# Side-chain swaps in a minibinder against a cupin protein

The target is a mannose-6-phosphate isomerase-like protein of the cupin superfamily, from Actinomycetes.

Target sequence: MDKLPVDRSEVERFTLGADELTVLATSAQTGGAIFAVEIRMPPGGGVPVLHRHAPGEVYHVLAGEFSFYIGDGVSGAVRRVVAGVGDVVPLAGQTPHTIRNEGTTDAVAFVVHSPGAPMEGFSRAAAALAAAAGGTPAIEDVPRPRPAARHRDARPVRRGRHTPGQCRTVTTTLPKRSPESR

Starting binder sequence: MLTDEEIEEYAEELLENPDDPKAIYRFSRVMKEAFPLLSKGFGKLSKSLFKAVKKFFKSYGIELLV

Predicted structure:
């Protein structure tokens, strides 16, 4: 948890439908200020409907292209902005938006959410649903408890995940907007 | 295929018991029915599926604008 730099081989990864979220900074690690992830969105990914939430977001595109559909929040007008590698797209809180991959290759971005807890909570809840839908490992697949000396913890269930806080009801603010896709 | 009553029940169950594996599993079935239709547009969702999906997002502060 407090190992710096963050070790990418040890971070959490969520499969949200077809999308993959790599958790690079938890809300707890930033005192609640930021939740940061790397998202990999395959072709056809993204939420197919505009949405909004209190956290602001910043996308820094690392691969492929993302289509940002951005509403003005007043007239109902929506504009489409395509961002490719190296582009940065900031989205203020409560901005109507959706983000899609309308290309033919995976799109990858570094994404910051602030404040962090709402989007982290949503992401974790969505990941739990995806895991359950994909055939959550049966209890017999959990390693049997080990002698005290042999394991640091192949915890059968409740983590110990190095991000112990769930964000379920931590705040009343907004989670991430990216949808699950396969 | 889930009935409208099952969809509504599972959505409420998850909101009240977000860490319960049974509630998570049951609502995952709702999302499994909804997800293929979402790629075709929210208009393809049944009223009960749409309501359940919207409620889930809203519980995390996400407002779907449909």
């Amino acid at each position: 948890m407090d190992k710096l730099p963050v070790d990418r081989s040890e971070v959490e990864r969520f499969t949200l439908g077809a999308d993959e979220l790599t958790v690079l900074a938890t809300s707890a690690q930033t005192g609640g200020a930021i939740f940061a992830v790397e998202i990999r969105m395959p072709p056809g990914g993204g939420v197919p409907v505009l949405h909004r939430h209190a956290p602001g977001e910043v996308y820094h595109v690392l691969a492929g292209e993302f289509s940002f559909y951005i509403g003005d929040g007043v007239s109902g007008a929506v504009r489409r902005v395509v961002a490719g590698v190296g582009d940065v797209v900031p989205l203020a809180g409560q901005t109507p938006h959706t983000i899609r991959n309308e290309g033919t290759t995976d799109a990858v971005a570094f994404v910051v959410h602030s404040p962090g807890a709402p989007m982290e909570g949503f992401s974790r809840a969505a990941a739990a649903l995806a895991a359950a839908a994909g055939g959550t490992p049966a209890i017999e697949d959990v390693p049997r408890p080990r002698p005290a000396a042999r394991h640091r913890d192949a915890r059968p269930v409740r983590r110990g995940r190095h991000t112990p806080g769930q964000c379920r009801t931590v705040t009343t603010t907004l989670p991430k907007r990216s949808p699950e896709s396969r | 295929m889930l009935t409208d009553e099952e969809i509504e029940e599972y959505a409420e169950e998850l909101l009240e018991n977000p860490d319960d594996p049974k509630a998570i599993y049951r609502f995952s079935r709702v999302m499994k029915e909804a997800f293929p239709l979402l790629s075709k547009g929210f208009g393809k969702l049944s009223k009960s599926l749409f309501k359940a999906v919207k409620k889930f997002f809203k519980s995390y502060g996400i407002e779907l604008l449909v």

All structures and binding effects described here come from computation rather than measurement.

1. The swaps F27M and F35H, both in the binder's second helix, leave predicted binding about the same. Met27 rests against target Leu129 as Phe27 does, which suggests that a flexible hydrophobic chain can stand in for the ring. Phe35 has no lasting contact with the target, and His35 only grazes target Gly17 in a shifted pose. The starting design remains the parent.

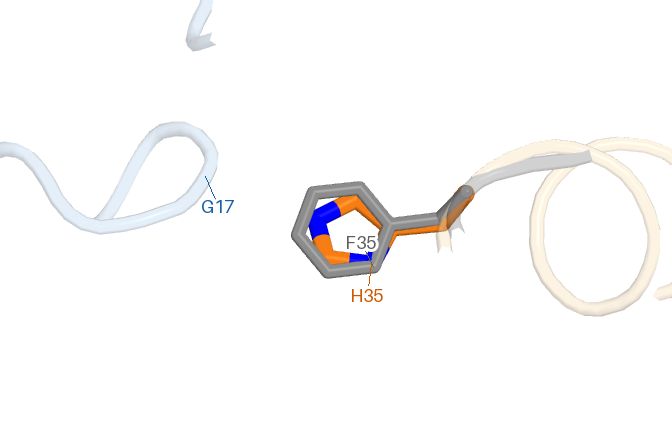
F35H near target Gly17, with the old side chain in gray, the new one in orange and target residues in blue. The close-ups each come from a single predicted structure, whose polar contacts are dashed; the text counts only contacts that most of the models share.

2. With Y60L, in the third helix, predicted binding is weaker. Tyr60 lies against target Gly121, Phe122 and Ala125, while leucine keeps the latter two. As the pose shifts, binder Tyr25 reaches target Pro137, but binder Phe56 loses Phe122 and Ala125. The cost may lie in this disturbance of a neighboring aromatic residue, and the swap is dropped.

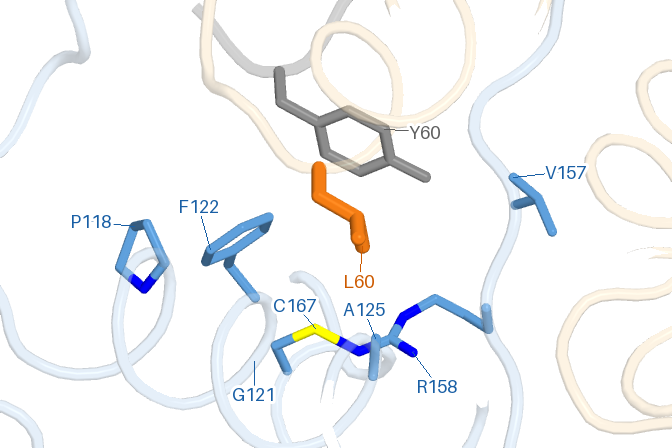
Y60L with nearby target residues, including Gly121, Phe122 and Ala125.

3. Combining F56N in the third helix with L65R in the binder's tail is expected to reduce affinity. Phe56 covers a hydrophobic patch of target Phe122, Ala125 and Leu129, where the small, polar asparagine finds no steady hold. Arg65 preserves the backbone hydrogen bond to target Leu50 but gives up leucine's packing against Leu50, His51, Arg52 and Pro96. Binder Val66 takes over some of that surface, apparently without making up the loss. Either swap could be responsible, and neither is kept.

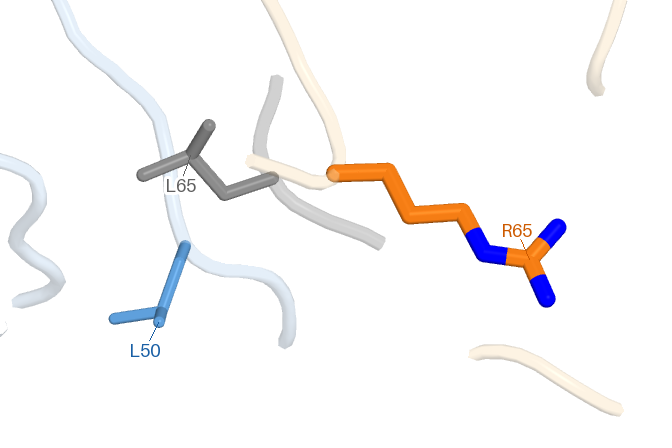
L65R beside target Leu50.

4. P18K, in the loop between the first two helices, makes no real difference to predicted binding. Neither proline nor lysine holds a contact with the target here, so the added charge has no evident partner. The pose shifts, and the parent is retained.

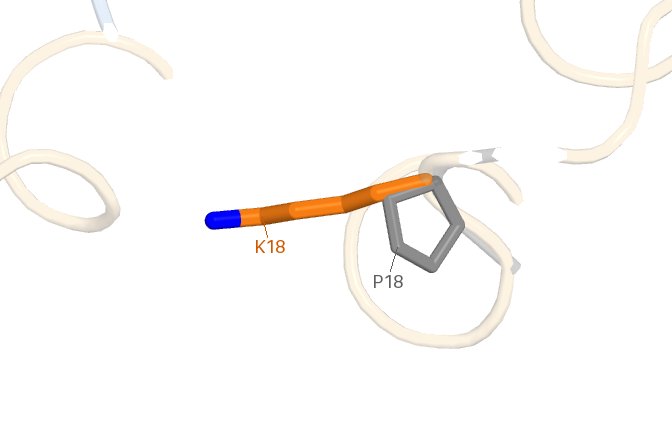
P18K, with no target residue close enough to be drawn.

5. The Y60E variant is about as good a predicted binder as the parent. Glutamate keeps target Phe122 and Ala125, loses Gly121 and packs against Arg161, while binder Phe56 slips off Phe122. An acidic group near arginine may offset those losses, although no salt bridge is seen. Position 60 appears to tolerate a polar side chain, but the swap is not adopted.

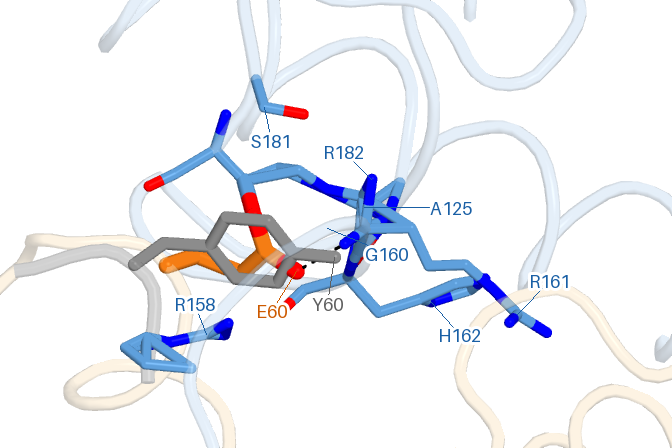
Y60E among target residues including Ala125, Arg158 and Arg161.

6. Predicted binding is much weaker when S28V in the second helix accompanies F42E in the following loop. Val28 meets the same target residues as serine, Leu129, Ala132 and Ala133, yet nearby binder Ile24 loses Ala128 and Leu129. The branched valine may hold the helices apart. Meanwhile, the charged Glu42 abandons the hydrophobic contact that Phe42 makes with target Val49. The two effects cannot be separated, and both swaps are discarded.

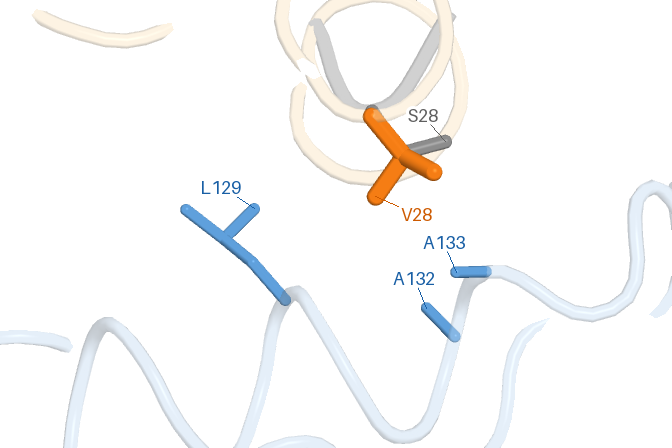
S28V facing target Leu129, Ala132 and Ala133.

7. Together, Y60W and the tail swap E63D are expected to have little effect on affinity. Tryptophan covers target Gly121, Phe122 and Ala125, just as tyrosine does. Asp63 loses glutamate's packing against target Arg52 but retains the backbone hydrogen bond and salt bridge to it. Both swaps conserve the main chemistry of their sites, which plausibly explains the even result. The parent stays.

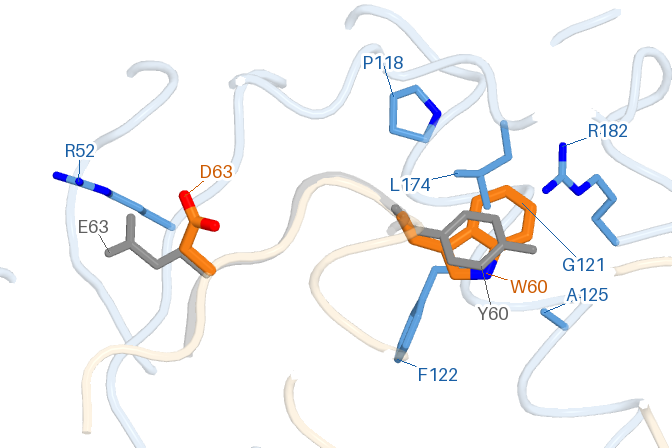
Y60W and E63D with target residues including Arg52, Gly121, Phe122 and Ala125.

8. Y60F also leaves predicted binding essentially unchanged. The binder adopts a different pose, but phenylalanine still lies on target Gly121, Phe122 and Ala125. The tyrosine hydroxyl therefore seems dispensable, though removing it brings no advantage and the swap is not carried forward.

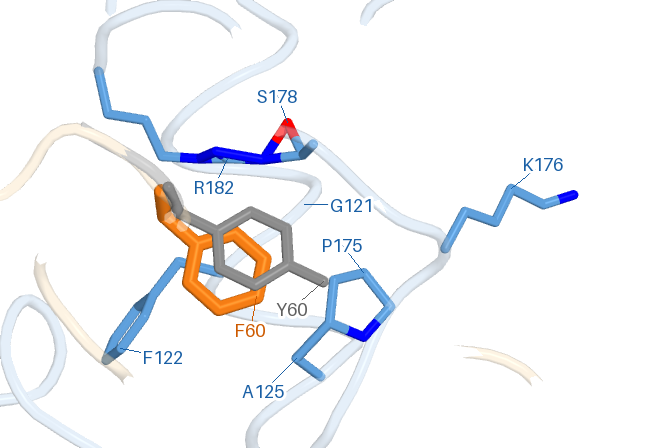
Y60F with target residues including Gly121, Phe122 and Ala125.

9. Y60P gives a far poorer predicted binder. Proline touches only target Phe122, giving up Gly121 and Ala125. It also lacks the amide hydrogen needed for helical hydrogen bonding, so it may distort the end of the third helix, which leads into the target-contacting tail. The parent keeps Tyr60.

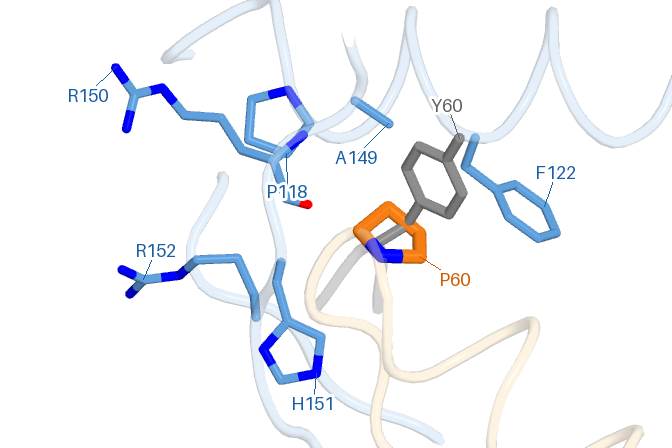
Y60P near target residues including Pro118, Phe122 and His151.

10. The second-helix swaps S28K and L38F are expected to reduce affinity sharply. Lys28 retains target Leu129 and Ala132 but loses Ala133. Phe38 packs against target Val47 and Pro48, whereas leucine only brushes Pro48. This added contact comes in a different pose and does not rescue the variant. A long, charged chain may fit poorly at position 28, although the bulkier residue at 38 could also contribute. Both swaps are set aside.

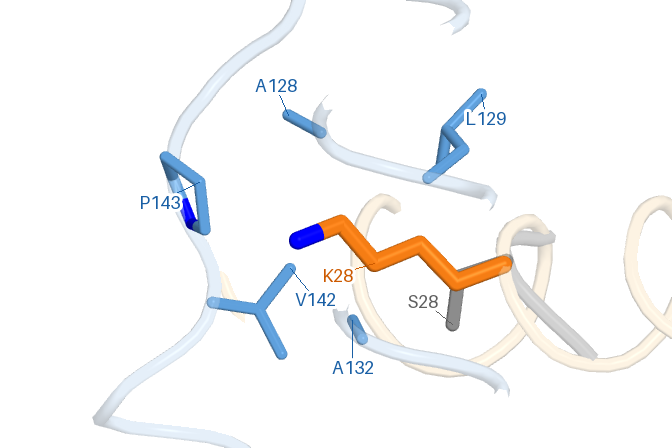
S28K beside target residues including Ala128, Leu129 and Ala132.

11. With Y60H, predicted binding is stronger. In a shifted pose, histidine packs against target Phe122 and Ala125 and lets go of Gly121. Leucine keeps those same partners with a poorer result, so these contacts alone do not explain the gain. One possibility is that the compact, polar ring fits here without displacing binder Phe56, which loses contacts in the leucine and glutamate variants. This variant becomes the parent.

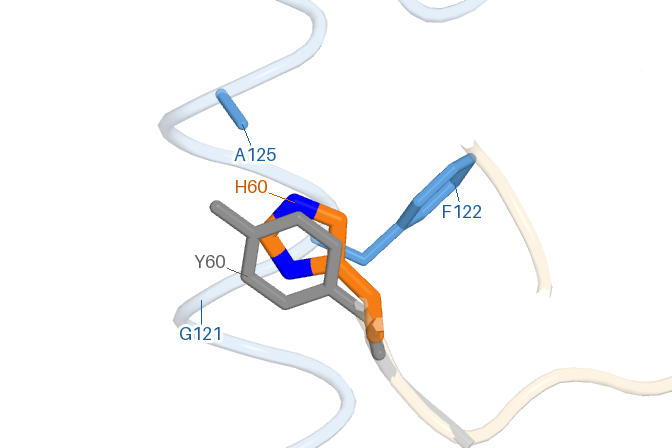
Y60H next to target Gly121, Phe122 and Ala125.

12. L14S, in the first helix, yields a much poorer predicted binder than the His60 parent. Leu14 only skims target Leu129, and serine has no steady contact. So small a loss hardly accounts for the outcome. Because the pose also changes, leucine may be helping to hold the binder's own helices in place, a role that a small polar residue would fill badly. Leu14 is retained.

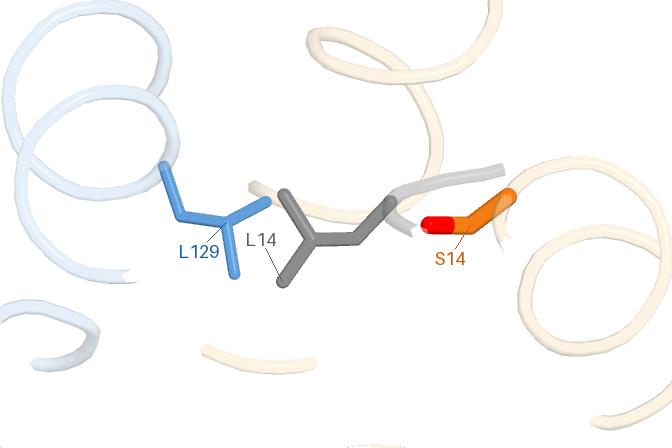
L14S near target Leu129.

13. Pairing S28F with the loop swap G41Y makes predicted binding far weaker. No reliable pose emerges, so the new contacts cannot be described. In the parent, Ser28 sits against target Leu129, Ala132 and Ala133, where a phenyl ring may not fit. Gly41 makes no lasting target contact, but it may allow a backbone turn that tyrosine disfavors. Neither swap is kept.

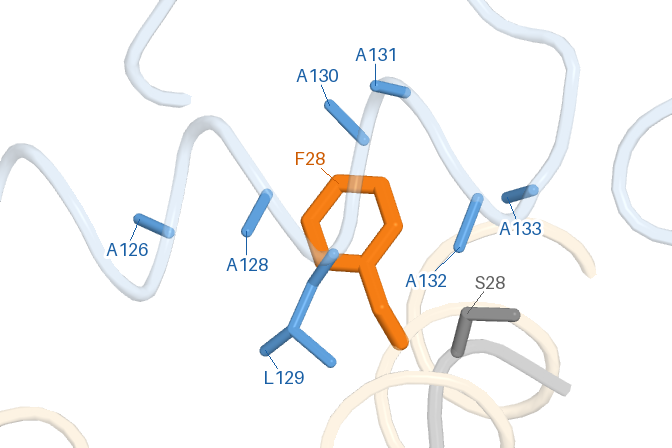
S28F laid onto the parent's pose, beside target residues including Leu129, Ala132 and Ala133.

14. For F35W, predicted binding is on a par with the parent's. Phe35 packs against target Gly17 in this parent, whereas tryptophan meets Thr173 and Leu174, and binder Leu38 gains Pro175 as the pose shifts. The larger ring seems to trade one set of partners for another without net benefit, and the parent is unchanged.

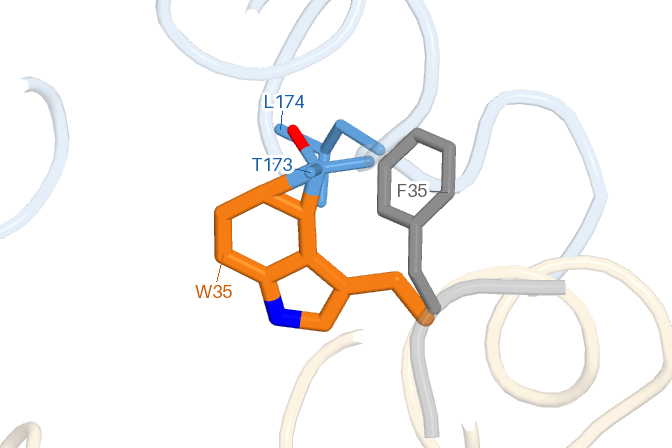
F35W against target Thr173 and Leu174.

15. The combination of F35S and L38M, both in the second helix, is expected to enhance affinity. Ser35 gives up phenylalanine's contact with target Gly17, and Met38, like leucine, only grazes target Pro48. These contacts do not explain the improvement. The pose is different, so a smaller residue at 35 and a more flexible one at 38 may let the binder settle more favorably, but neither swap can be credited alone. Both enter the new parent.

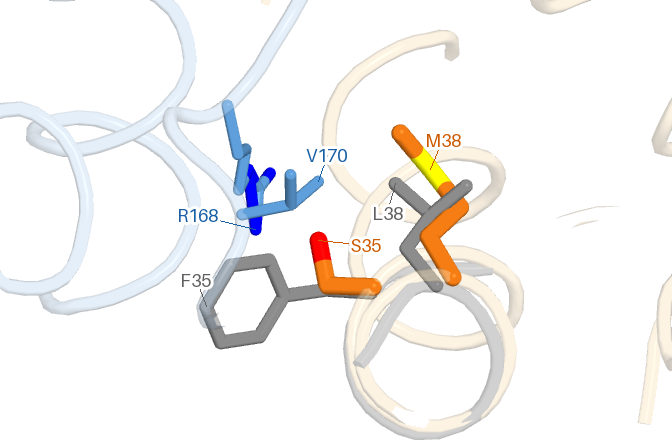
L38M and F35S with target Arg168 and Val170.

16. The variant carrying S28G and F42W is a poorer predicted binder than that parent. Gly28 loses target Ala132 and keeps only glancing contact with Leu129 and Ala133. Trp42 packs against target Pro48 and Val49, as phenylalanine does, though the overall pose differs. Glycine may leave a gap and loosen the second helix, but a cost from the larger ring cannot be excluded. Both swaps are dropped.

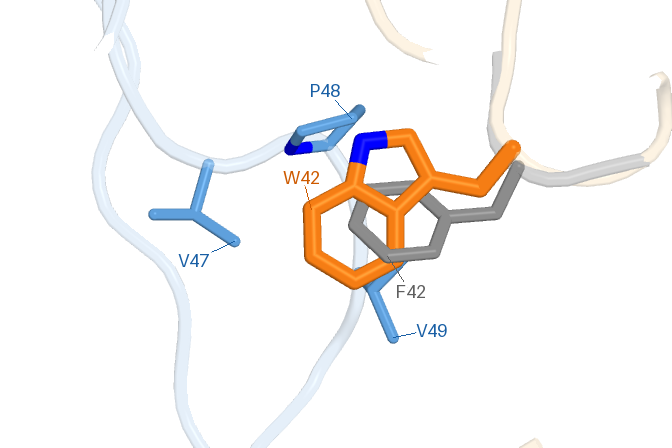
F42W beside target Val47, Pro48 and Val49.

The best design overall is variant 15, which carries F35S, L38M and Y60H. It is a better predicted binder than the starting design, and its interface is modelled with confidence.

Final binder sequence: MLTDEEIEEYAEELLENPDDPKAIYRFSRVMKEASPLMSKGFGKLSKSLFKAVKKFFKSHGIELLV

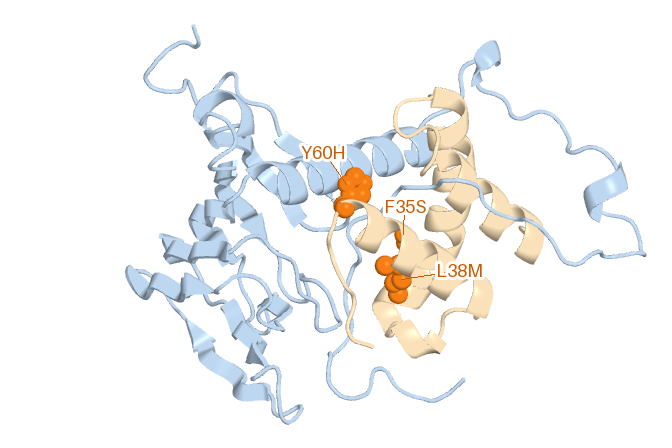
The final complex, with the target in pale blue, the binder in pale orange and the side chains that differ from the start as orange spheres.

The predictions favor a binder that covers two neighboring surfaces of this target. On the helical surface from target Phe122 to Ala133, binder Ile24, Phe27, Phe56 and Phe57 supply hydrophobic packing, and methionine appears acceptable at 27. Histidine is the preferred residue among those tried at 60, where other aromatic residues and glutamate are tolerated. Serine is favored at 28, although every alternative comes with a second swap.

Along the target loop from Pro48 to His53, the modelled interface relies on hydrophobic side chains at binder positions 42, 62, 65 and 66. Backbone hydrogen bonds join binder residues 63 and 65 to target Arg52 and Leu50, and an acidic residue at 63 pairs with Arg52. Binder Glu9 adds a salt bridge to target Arg146 and Tyr25 packs against target Pro137, though neither position is varied. Ser35 and Met38 are favored as a pair despite making little contact.

The predictions argue against leucine and especially proline at binder position 60, and against replacing Leu14 with serine. With less certainty, because the swaps come in pairs, they also disfavor larger residues or glycine at 28 and polar or charged replacements for Phe42, Phe56 and Leu65.